Client: My target is a thioesterase-like superfamily protein from Pseudomonadota: MIERLAIDARFKGPPNSGNGGYSCGVMARHLKGAVEASLKLPPPLDTPLEIMQTDGGVTMQHGDTLVGIAKPATLDLEVPALPSPLVLGGDPVDAPGRPAKFRPFGTCFVCGHDRTHPDGLCIHSKLVDGHDGMVASQWALDVGYADEAGNVAPEFIWSALDCPGYFACAPGEAALLGRLTAEILAPLKAEGEATVIGWDLGGAGRKRRCGTAIYAADGTLVAKAEGLWIVVDPEKIKA

My starting design is a 67-residue minibinder: QVYTDAEKDSQMMTLLYAQAYKEILEEDPDFEDAAEYQPTVKIGEKLYSSLSLEQIEELVDLFLSQQ

Co-folded model of the target and the binder:
């Protein structure tokens, strides 16, 4: 065992489970370089969890129950440049001609509209005018996200790489994060603003693939990720 | 057994994820991540792995009937 923790209810995605990106980041902060993180169960909130070392990486355990796996990976993802100018349009969920089957949870730590900054990250992804399949948001930073060096801690970087992917690849569908493969490339000082982007990488059946990235205010590429979202039946999900 | 609302929600989300995962495997048997996307379903103290799509559908129906 290399860590014992609980995911505080503050860091929820759905009302009763941990945000996918945050939970992946809690595993991934024990590894260096690009990391592939997978979730096997909705991460329990306010529940003792254990991070265990394995031959190939780490696992997150709730007693004998496997919650997730993280391992070193390679990530050969081409990241789009930020459009200049960056012109934000409407809400991806409300795009014309595509009635939403599901609306993201207002309680989500990352994207929820029921949250108040800085308690939630308040990353509200919008369509990028002139760039089909791309979404973006400004992200107001806060000292409360900082590590000991004053940089945004890995779990919050991973959180910011979560929801923008959903809004790019599966807006208006009920979907759960199955896998997030990410690499932190530069420190991000926990002050001012950053820009988060998401872009669609296509899908088939229930699979939806996306890219996400974080740009610092000076244009530095802070982090990149590839996400796999799994579409589920919306009628069976309680808000 | 009596479950809290949070436990019921978590169990339903796990079952829905398992259902979607198995449908992916039926459409794409060569799905490269199949070994890593073998979700475990917990209902009460019992763990279920290696379930068929039909078994998952039966569990979803059973769980909904308890709400």
């Amino acid at each position: 065992m290399i860590e014992r923790l609980a995911i505080d209810a503050r860091f929820k995605g759905p009302p009763n489970s941990g945000n996918g990106g945050y939970s992946c980041g809690v595993m991934a902060r024990h590894l260096k370089g690009a990391v592939e993180a997978s979730l096997k169960l909705p991460p329990p909130l306010d529940t003792p969890l254990e991070i265990m070392q394995t031959d190939g990486g780490v696992t997150m355990q709730h007693g004998d129950t496997l919650v997730g796996i993280a391992k070193p990976a390679t990530l050969d993802l081409e990241v789009p440049a930020l459009p200049s100018p960056l012109v934000l349009g409407g809400d991806p969920v409300d795009a014309p001609g595509r009635p939403a089957k599901f609306r993201p949870f207002g309680t989500c730590f990352v994207c929820g509209h029921d949250r108040t900054h800085p308690d939630g990250l308040c990353i509200h992804s919008k369509l990028v005018d002139g760039h089909d399949g791309m979404v973006a948001s400004q992200w107001a930073l806060d000292v409360g996200y900082a590590d000991e060096a004053g940089n945004v801690a890995p779990e919050f970087i991973w959180s910011a790489l979560d929801c923008p992917g959903y809004f790019a690849c599966a807006p208006g569908e009920a979907a759960l994060l199955g896998r997030l493969t990410a690499e932190i490339l530069a420190p991000l000082k926990a002050e001012g603003e950053a820009t988060v982007i998401g872009w669609d990488l296509g899908g088939a059946g229930r699979k939806r693939r996306c890219g996400t990235a974080i740009y610092a205010a000076d244009g530095t590429l802070v982090a990149k990720a590839e996400g796999l979202w799994i579409v589920v039946d919306p009628e069976k999900i309680k808000a | 057994q009596v479950y809290t609302d949070a436990e019921k929600d978590s169990q339903m989300m796990t079952l829905l994820y398992a259902q979607a995962y198995k449908e992916i495997l039926e459409e794409d048997p060569d799905f490269e991540d199949a070994a890593e996307y073998q979700p475990t379903v917990k209902i009460g103290e019992k763990l279920y792995s290696s379930l068929s799509l039909e078994q998952i559908e039966e569990l979803v129906d059973l769980f909904l009937s308890q709400q």

How does it sit?

Consultant: The structures and outcomes here are all computational predictions about the interface, not measurements. The binder lies mainly on its first helix, with M13, L16, Y17 and I24 against a largely nonpolar surface that includes target P14, L176, I230, V232 and I237. The end of that helix and the following loop meet target R206 and K207.

Client: Binder Y17 rests against target L176 and I230. Is Y17D a good idea or a bad one for binding?

Consultant: A bad idea; predicted binding drops. No reliable pose emerges. A short, charged aspartate probably cannot cover the nonpolar surface that the ring does.

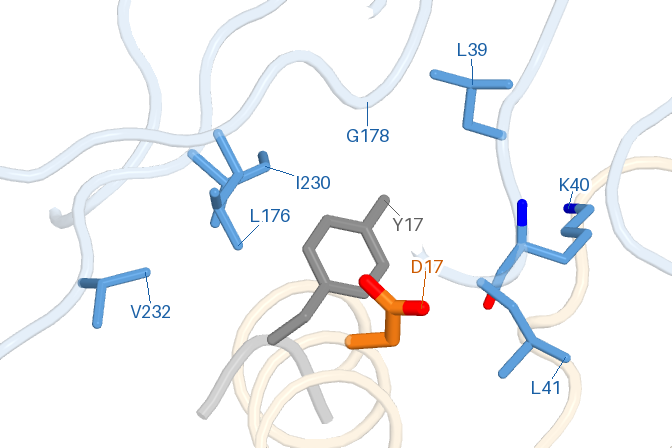
Y17D near target L176, I230 and V232, with the old side chain gray, the new one orange and target residues blue. Each close-up shows one of several predicted models, with close polar atoms joined by dashes; the description keeps to bonds found in a majority of the models.

Client: Binder D9 hydrogen-bonds to target N16, M12 grazes target K236, M13 meets target P14 and L176, and F31 meets target K207 and L228. Are D9L, M12Q, M13L and F31I together a gain or a loss?

Consultant: A predicted loss. The binder's placement becomes uncertain. Leucine cannot make the side-chain hydrogen bond of D9, but any of the four substitutions could be responsible.

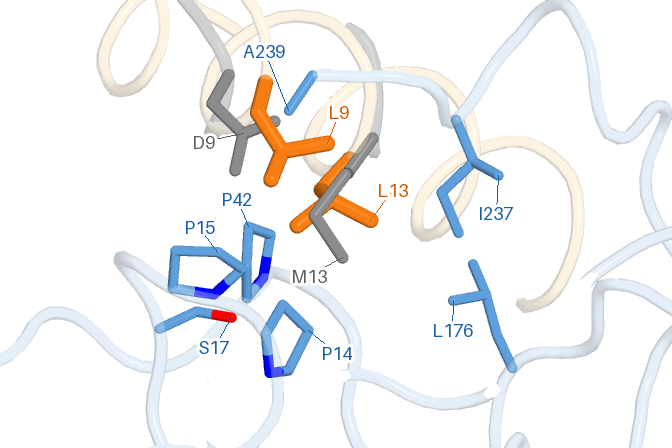
M13L and D9L near target P14, P15, P42 and L176.

Client: Binder L16 touches target V232, K236 and I237, while D28 forms a salt bridge with target K207. Is L16Y with D28S worth pursuing?

Consultant: No, it is predicted to bind worse, and it has no dependable pose. Tyrosine may crowd the leucine's site, and serine gives up the charge; I cannot separate the two effects.

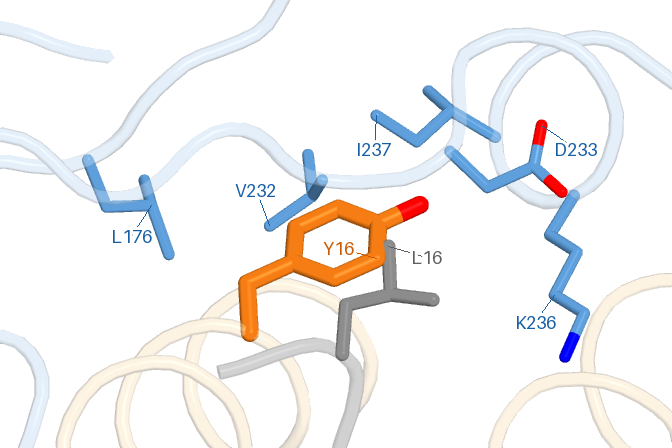
L16Y near target V232, K236 and I237.

Client: Binder I24 lies against target R206, K207 and I230. I24E: good idea or bad?

Consultant: Bad; computed binding falls, and the docking is unresolved. Despite the nearby positive charges, this spot probably needs a nonpolar partner for target I230 and the hydrocarbon stems of the basic residues.

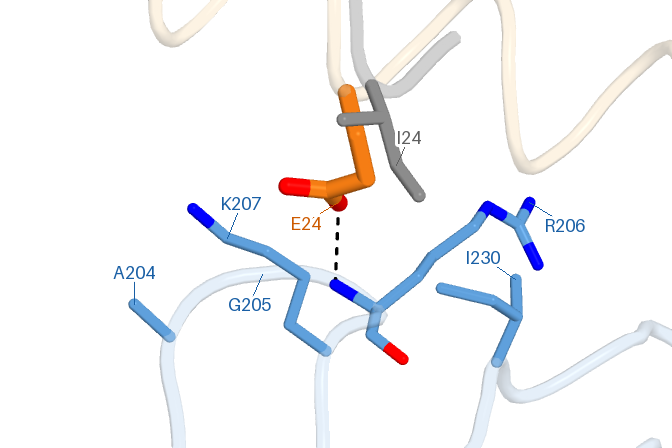
I24E near target R206, K207 and I230.

Client: Next come D9N, I24A, E36F and Y37D. Binder D9 and I24 have the contacts we discussed, binder E36 has no lasting partner, and Y37 brushes target K40. Gain or loss?

Consultant: A loss in the predictions, with no trustworthy pose. Alanine may leave target I230 less covered, though the other substitutions could matter as much.

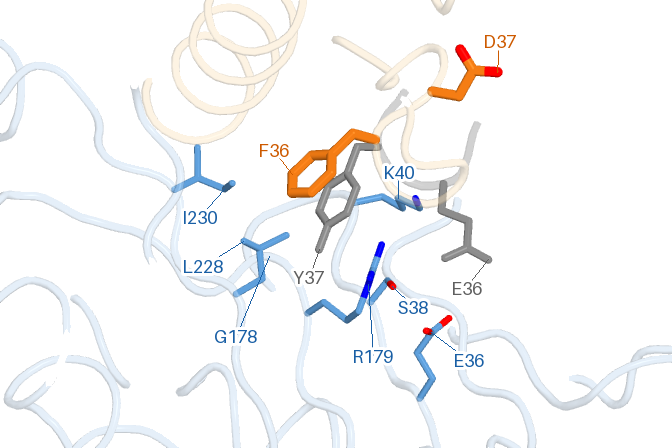
E36F and Y37D, laid onto the earlier design's pose, near target S38, K40 and R179.

Client: Binder D33 makes no consistent contact with the target. Is D33R worth pursuing?

Consultant: No, it is expected to bind worse. There is no clear pose to inspect, but target R179 and R209 lie nearby and may repel another arginine.

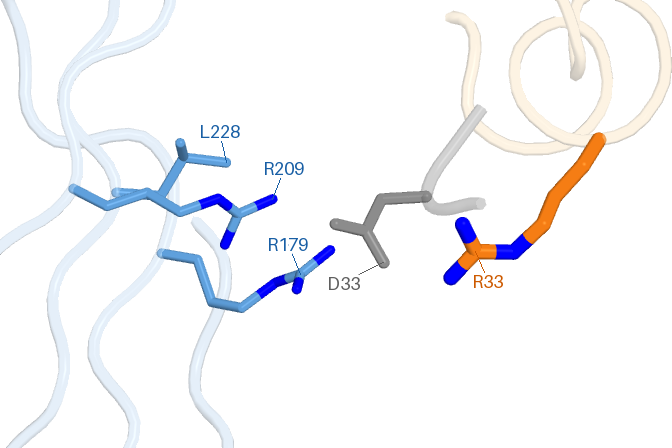
D33R, laid onto the earlier design's pose, near target R179, R209 and L228.

Client: D28M replaces the aspartate that pairs with target K207. Good idea or bad?

Consultant: Bad; modelled binding drops, and the placement is uncertain. This binder loop probably benefits from a negative charge near that lysine. The starting design remains the running best.

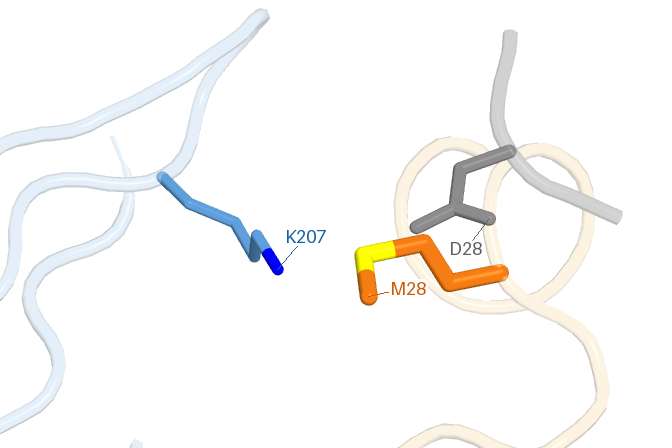
D28M beside target K207.

Client: Binder E23 forms a salt bridge with target R206, F31 leans on target K207 and L228, Y37 grazes target K40, and L53 has no regular partner. Is the E23F, F31D, Y37N and L53D variant a gain or a loss?

Consultant: A large predicted gain, so all four carry forward in the new running best. F23 lies against target R206, V232 and D233, and D31 takes over the salt bridge to target K207 from D28. N37 only skims target S38 and K40, while D53 has no steady contact. Binder M12 and L15 also gain contact with target I237. Broader packing and a relocated charge pair plausibly help, but no substitution is tested alone.

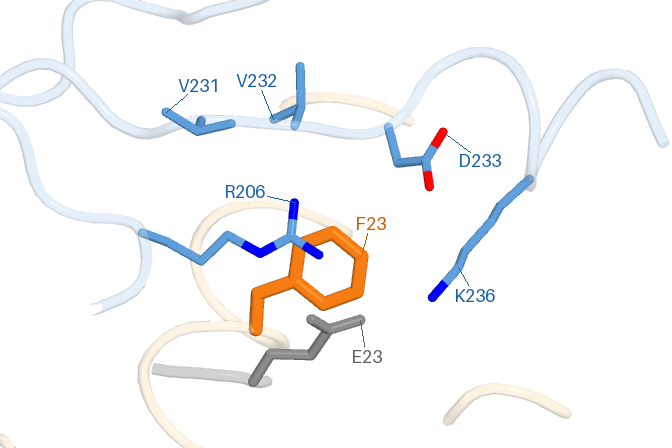
E23F near target R206, V232 and D233.

Client: Now D9 meets target P15 and N16, T14 meets target L41 and P42, F23 has its new site, and I24 touches target K207 and I230. Is combining D9N, T14I, F23E and I24E worth pursuing?

Consultant: No, predicted binding is far worse, and no reliable pose remains. Turning two neighboring nonpolar residues into acids probably spoils their packing, although the other two substitutions may contribute.

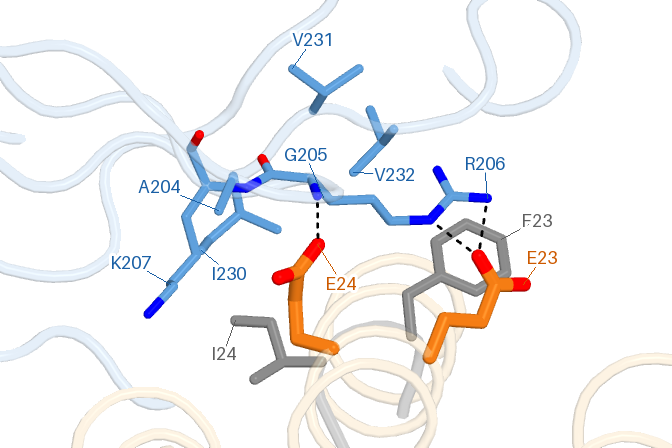
F23E and I24E near target R206, K207, I230 and V232.

Client: Binder D9 touches target P15 and hydrogen-bonds to target N16. D9N alone: good idea or bad?

Consultant: Bad here; predicted affinity falls. N9 still touches target N16 but loses the hydrogen bond, and binder A6 loses contact with that same residue. The likely cost is a looser hold on this target loop.

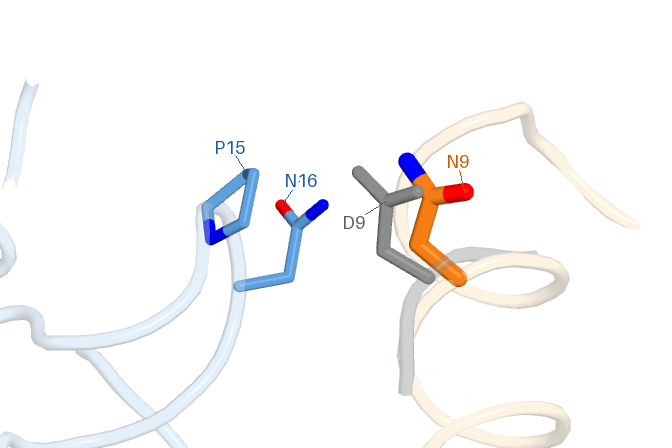
D9N near target P15 and N16.

Client: Suppose D9N comes with S10R, where the serine only brushes target P42. Gain or loss?

Consultant: A computed loss against the running best. R10 reaches target N16 and P44, but N9 again lacks its hydrogen bond. Farther away, F23 loses target V232, and binder E27 loses a hydrogen bond to the backbone of target R206. The arginine's contacts apparently do not compensate.

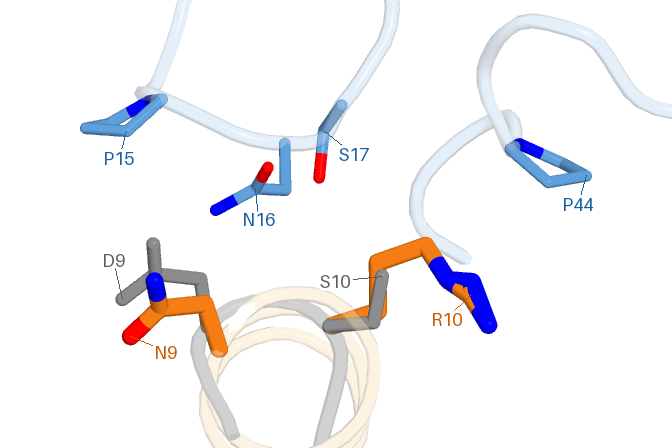
S10R and D9N near target P15, N16 and P44.

Client: Binder K42, on the second helix, has no stable target contact. Is K42Y worth pursuing?

Consultant: Yes, it is predicted to bind far better and becomes the running best. Y42 has no stable target contact either, though a salt bridge appears between binder D53 and target K236. The contacts do not really explain a gain this large; an effect on the binder's own helix packing is one possibility.

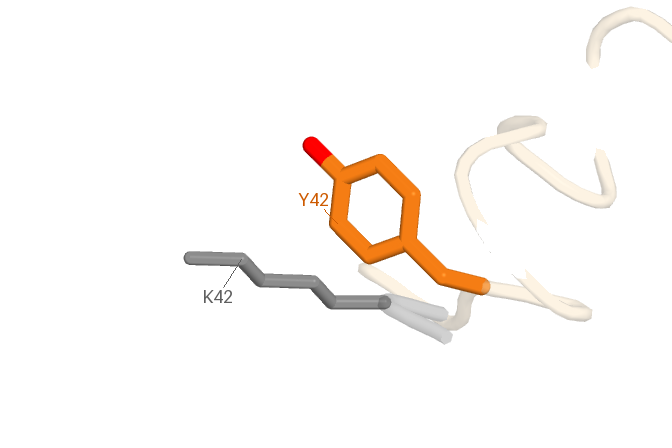
K42Y, with the old binder laid onto the new pose and no target residue close enough to draw.

Client: Binder Y17 now spans target L39 through P42 and L176, and hydrogen-bonds to the backbone of target L177. D9 meets target P15 and N16, L16 meets target V232, P234 and I237, and E57 touches target K236. D9W, L16W, Y17Q and E57Y: good idea or bad?

Consultant: Bad; predicted binding drops sharply. Q17 hydrogen-bonds to the backbone of target L39 and K40 but keeps only target L176 as a packing partner. W9 loses target N16, W16 loses target P234, and Y57 still touches target K236. Binder Q19 also lets go of target D233. Losing the broad coverage of Y17 is a plausible cause, consistent with Y17D, but it is not isolated here.

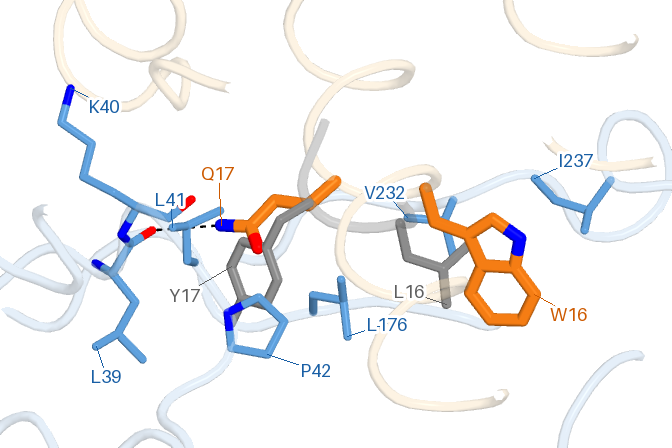
Y17Q and L16W near target L39, K40, L176, V232 and I237.

Client: Binder M12 touches target I237 and K238, T14 touches target P42, Q19 hydrogen-bonds to the backbone of target D233, and F23 covers target R206, V232 and D233. Are M12I, T14K, Q19L and F23E a gain or a loss?

Consultant: A large predicted loss, and the binder shifts. I12 and L19 make only glancing contacts, K14 lies on target L41 and P42, and E23 meets target R206, K207 and I230. Leucine cannot replace the glutamine's hydrogen bond, and losing both that bond and the F23 ring may release the target loop around D233.

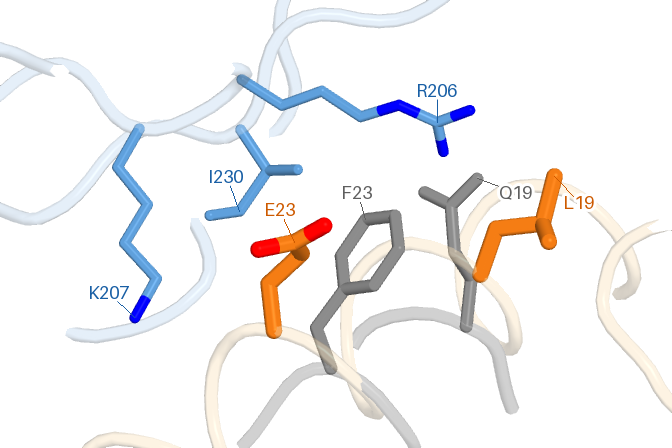
F23E and Q19L near target R206, K207 and I230, with the old binder laid onto the new pose.

Client: Binder D31 and D33 now form salt bridges with target K207 and R179, respectively. Binder P39 rests on target L41, and Y48 grazes target I237. Is the D31Y, D33V, P39F and Y48F variant worth pursuing?

Consultant: No, it is modelled to bind far worse, with no dependable placement. Removing both acids probably costs attraction to this basic patch, in line with D33R, though replacing the proline could also reshape the second helix.

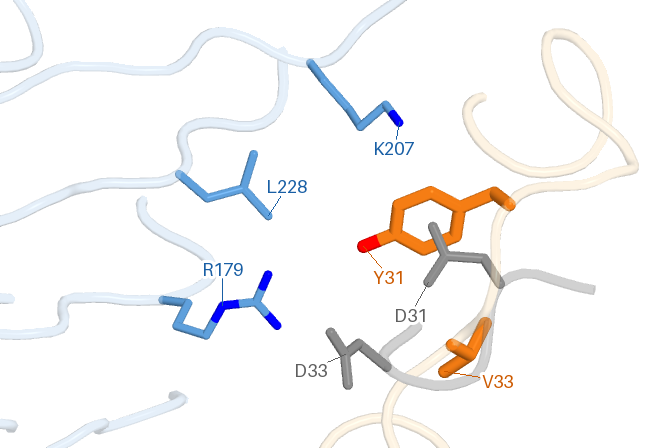
D31Y and D33V near target R179, K207 and L228.

Client: Binder D9 still touches target P15 and hydrogen-bonds to target N16, and E57 lies against target K236. D9N with E57D: good idea or bad?

Consultant: Good; predicted affinity rises, and both join the running best. N9 keeps only target P15, and D57 just brushes target K238. Elsewhere, the backbone of A6 hydrogen-bonds to target N16, N37 hydrogen-bonds to target K40, and M12 reaches target P234, although the D53 salt bridge is among the contacts lost. Target N16 thus has a replacement bond, which may explain the contrast with D9N alone. Both E57D and K42Y are present this time, so the credit is uncertain.

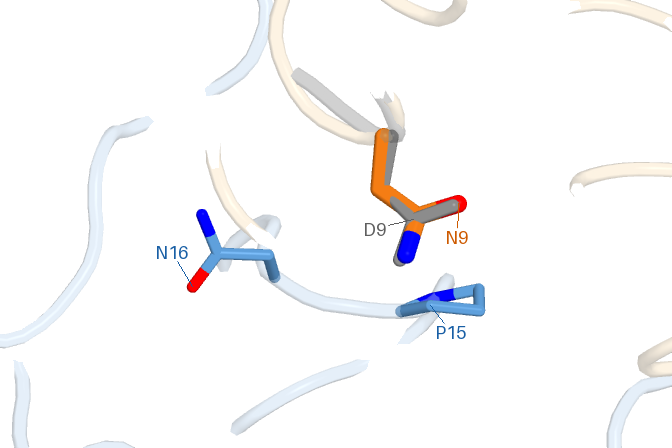
D9N beside target P15 and N16.

Client: Binder Q19 hydrogen-bonds to the backbone of target D233 and lies against target D233 and I237. Is Q19K a gain or a loss?

Consultant: A large computed loss. K19 finds no lasting partner and the binder shifts, losing the bond from A6 to target N16 and the contact from M12 to target P234. New contacts, including a salt bridge from binder E36 to target K71, do not make up for it. The neutral amide probably fits the target backbone in a way lysine cannot.

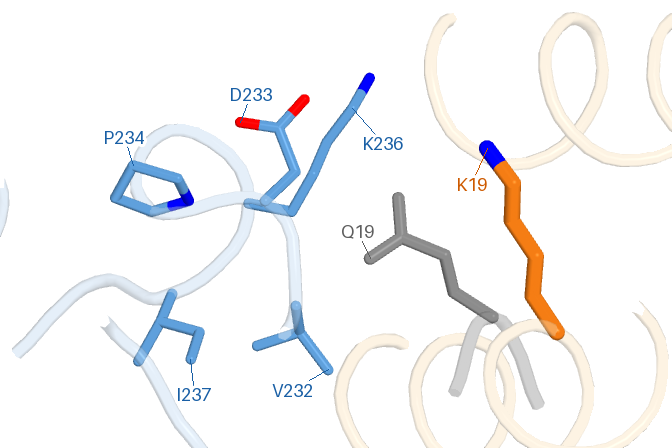
Q19K near target D233, P234, K236 and I237.

Client: Which design is best overall?

Consultant: The one carrying D9N, E23F, F31D, Y37N, K42Y, L53D and E57D. It is predicted to bind far better than the start, with a confidently modelled interface: QVYTDAEKNSQMMTLLYAQAYKFILEEDPDDEDAAENQPTVYIGEKLYSSLSDEQIDELVDLFLSQQ

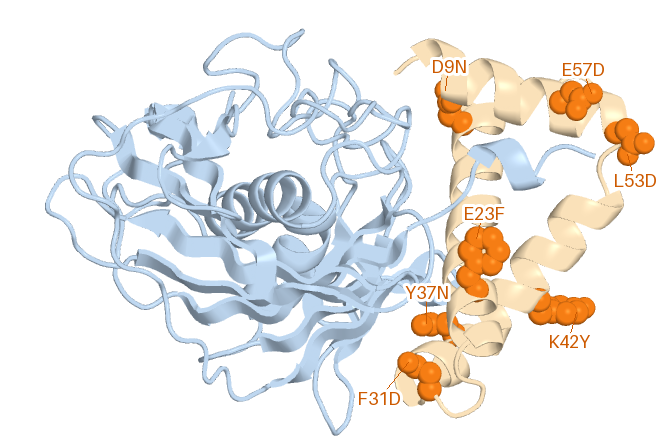
The whole final complex, with the target pale blue, the binder pale orange and side chains that differ from the start as orange spheres.

Client: What does this target want from a binder?

Consultant: The predictions favor a first helix with a broad nonpolar face: M12, L15 and L16 around target I237, M13 at target P14 and P42, tyrosine at 17 across target L39 through P42 and L176, an aromatic ring at 23 against target R206, and an aliphatic side chain at 24 on target I230. The third helix adds F63 against target F102 and F105, though no variant tests it.

Around that face, they favor glutamine at 19 for the backbone of target D233, a hydrogen-bond partner for target N16, and acids at 31 and 33 facing target K207 and R179. Tyrosine at binder position 42 is favored too, for unclear reasons.

They argue against acids at 17 or 24, lysine at 19 and arginine at 33. Bulky aromatics at 16 and a return to glutamate at 23 also look unfavorable, but that evidence, like the case for F23 and D31, comes only from combined substitutions. Asparagine at 9 depends on context, so judge it together with the rest of the design.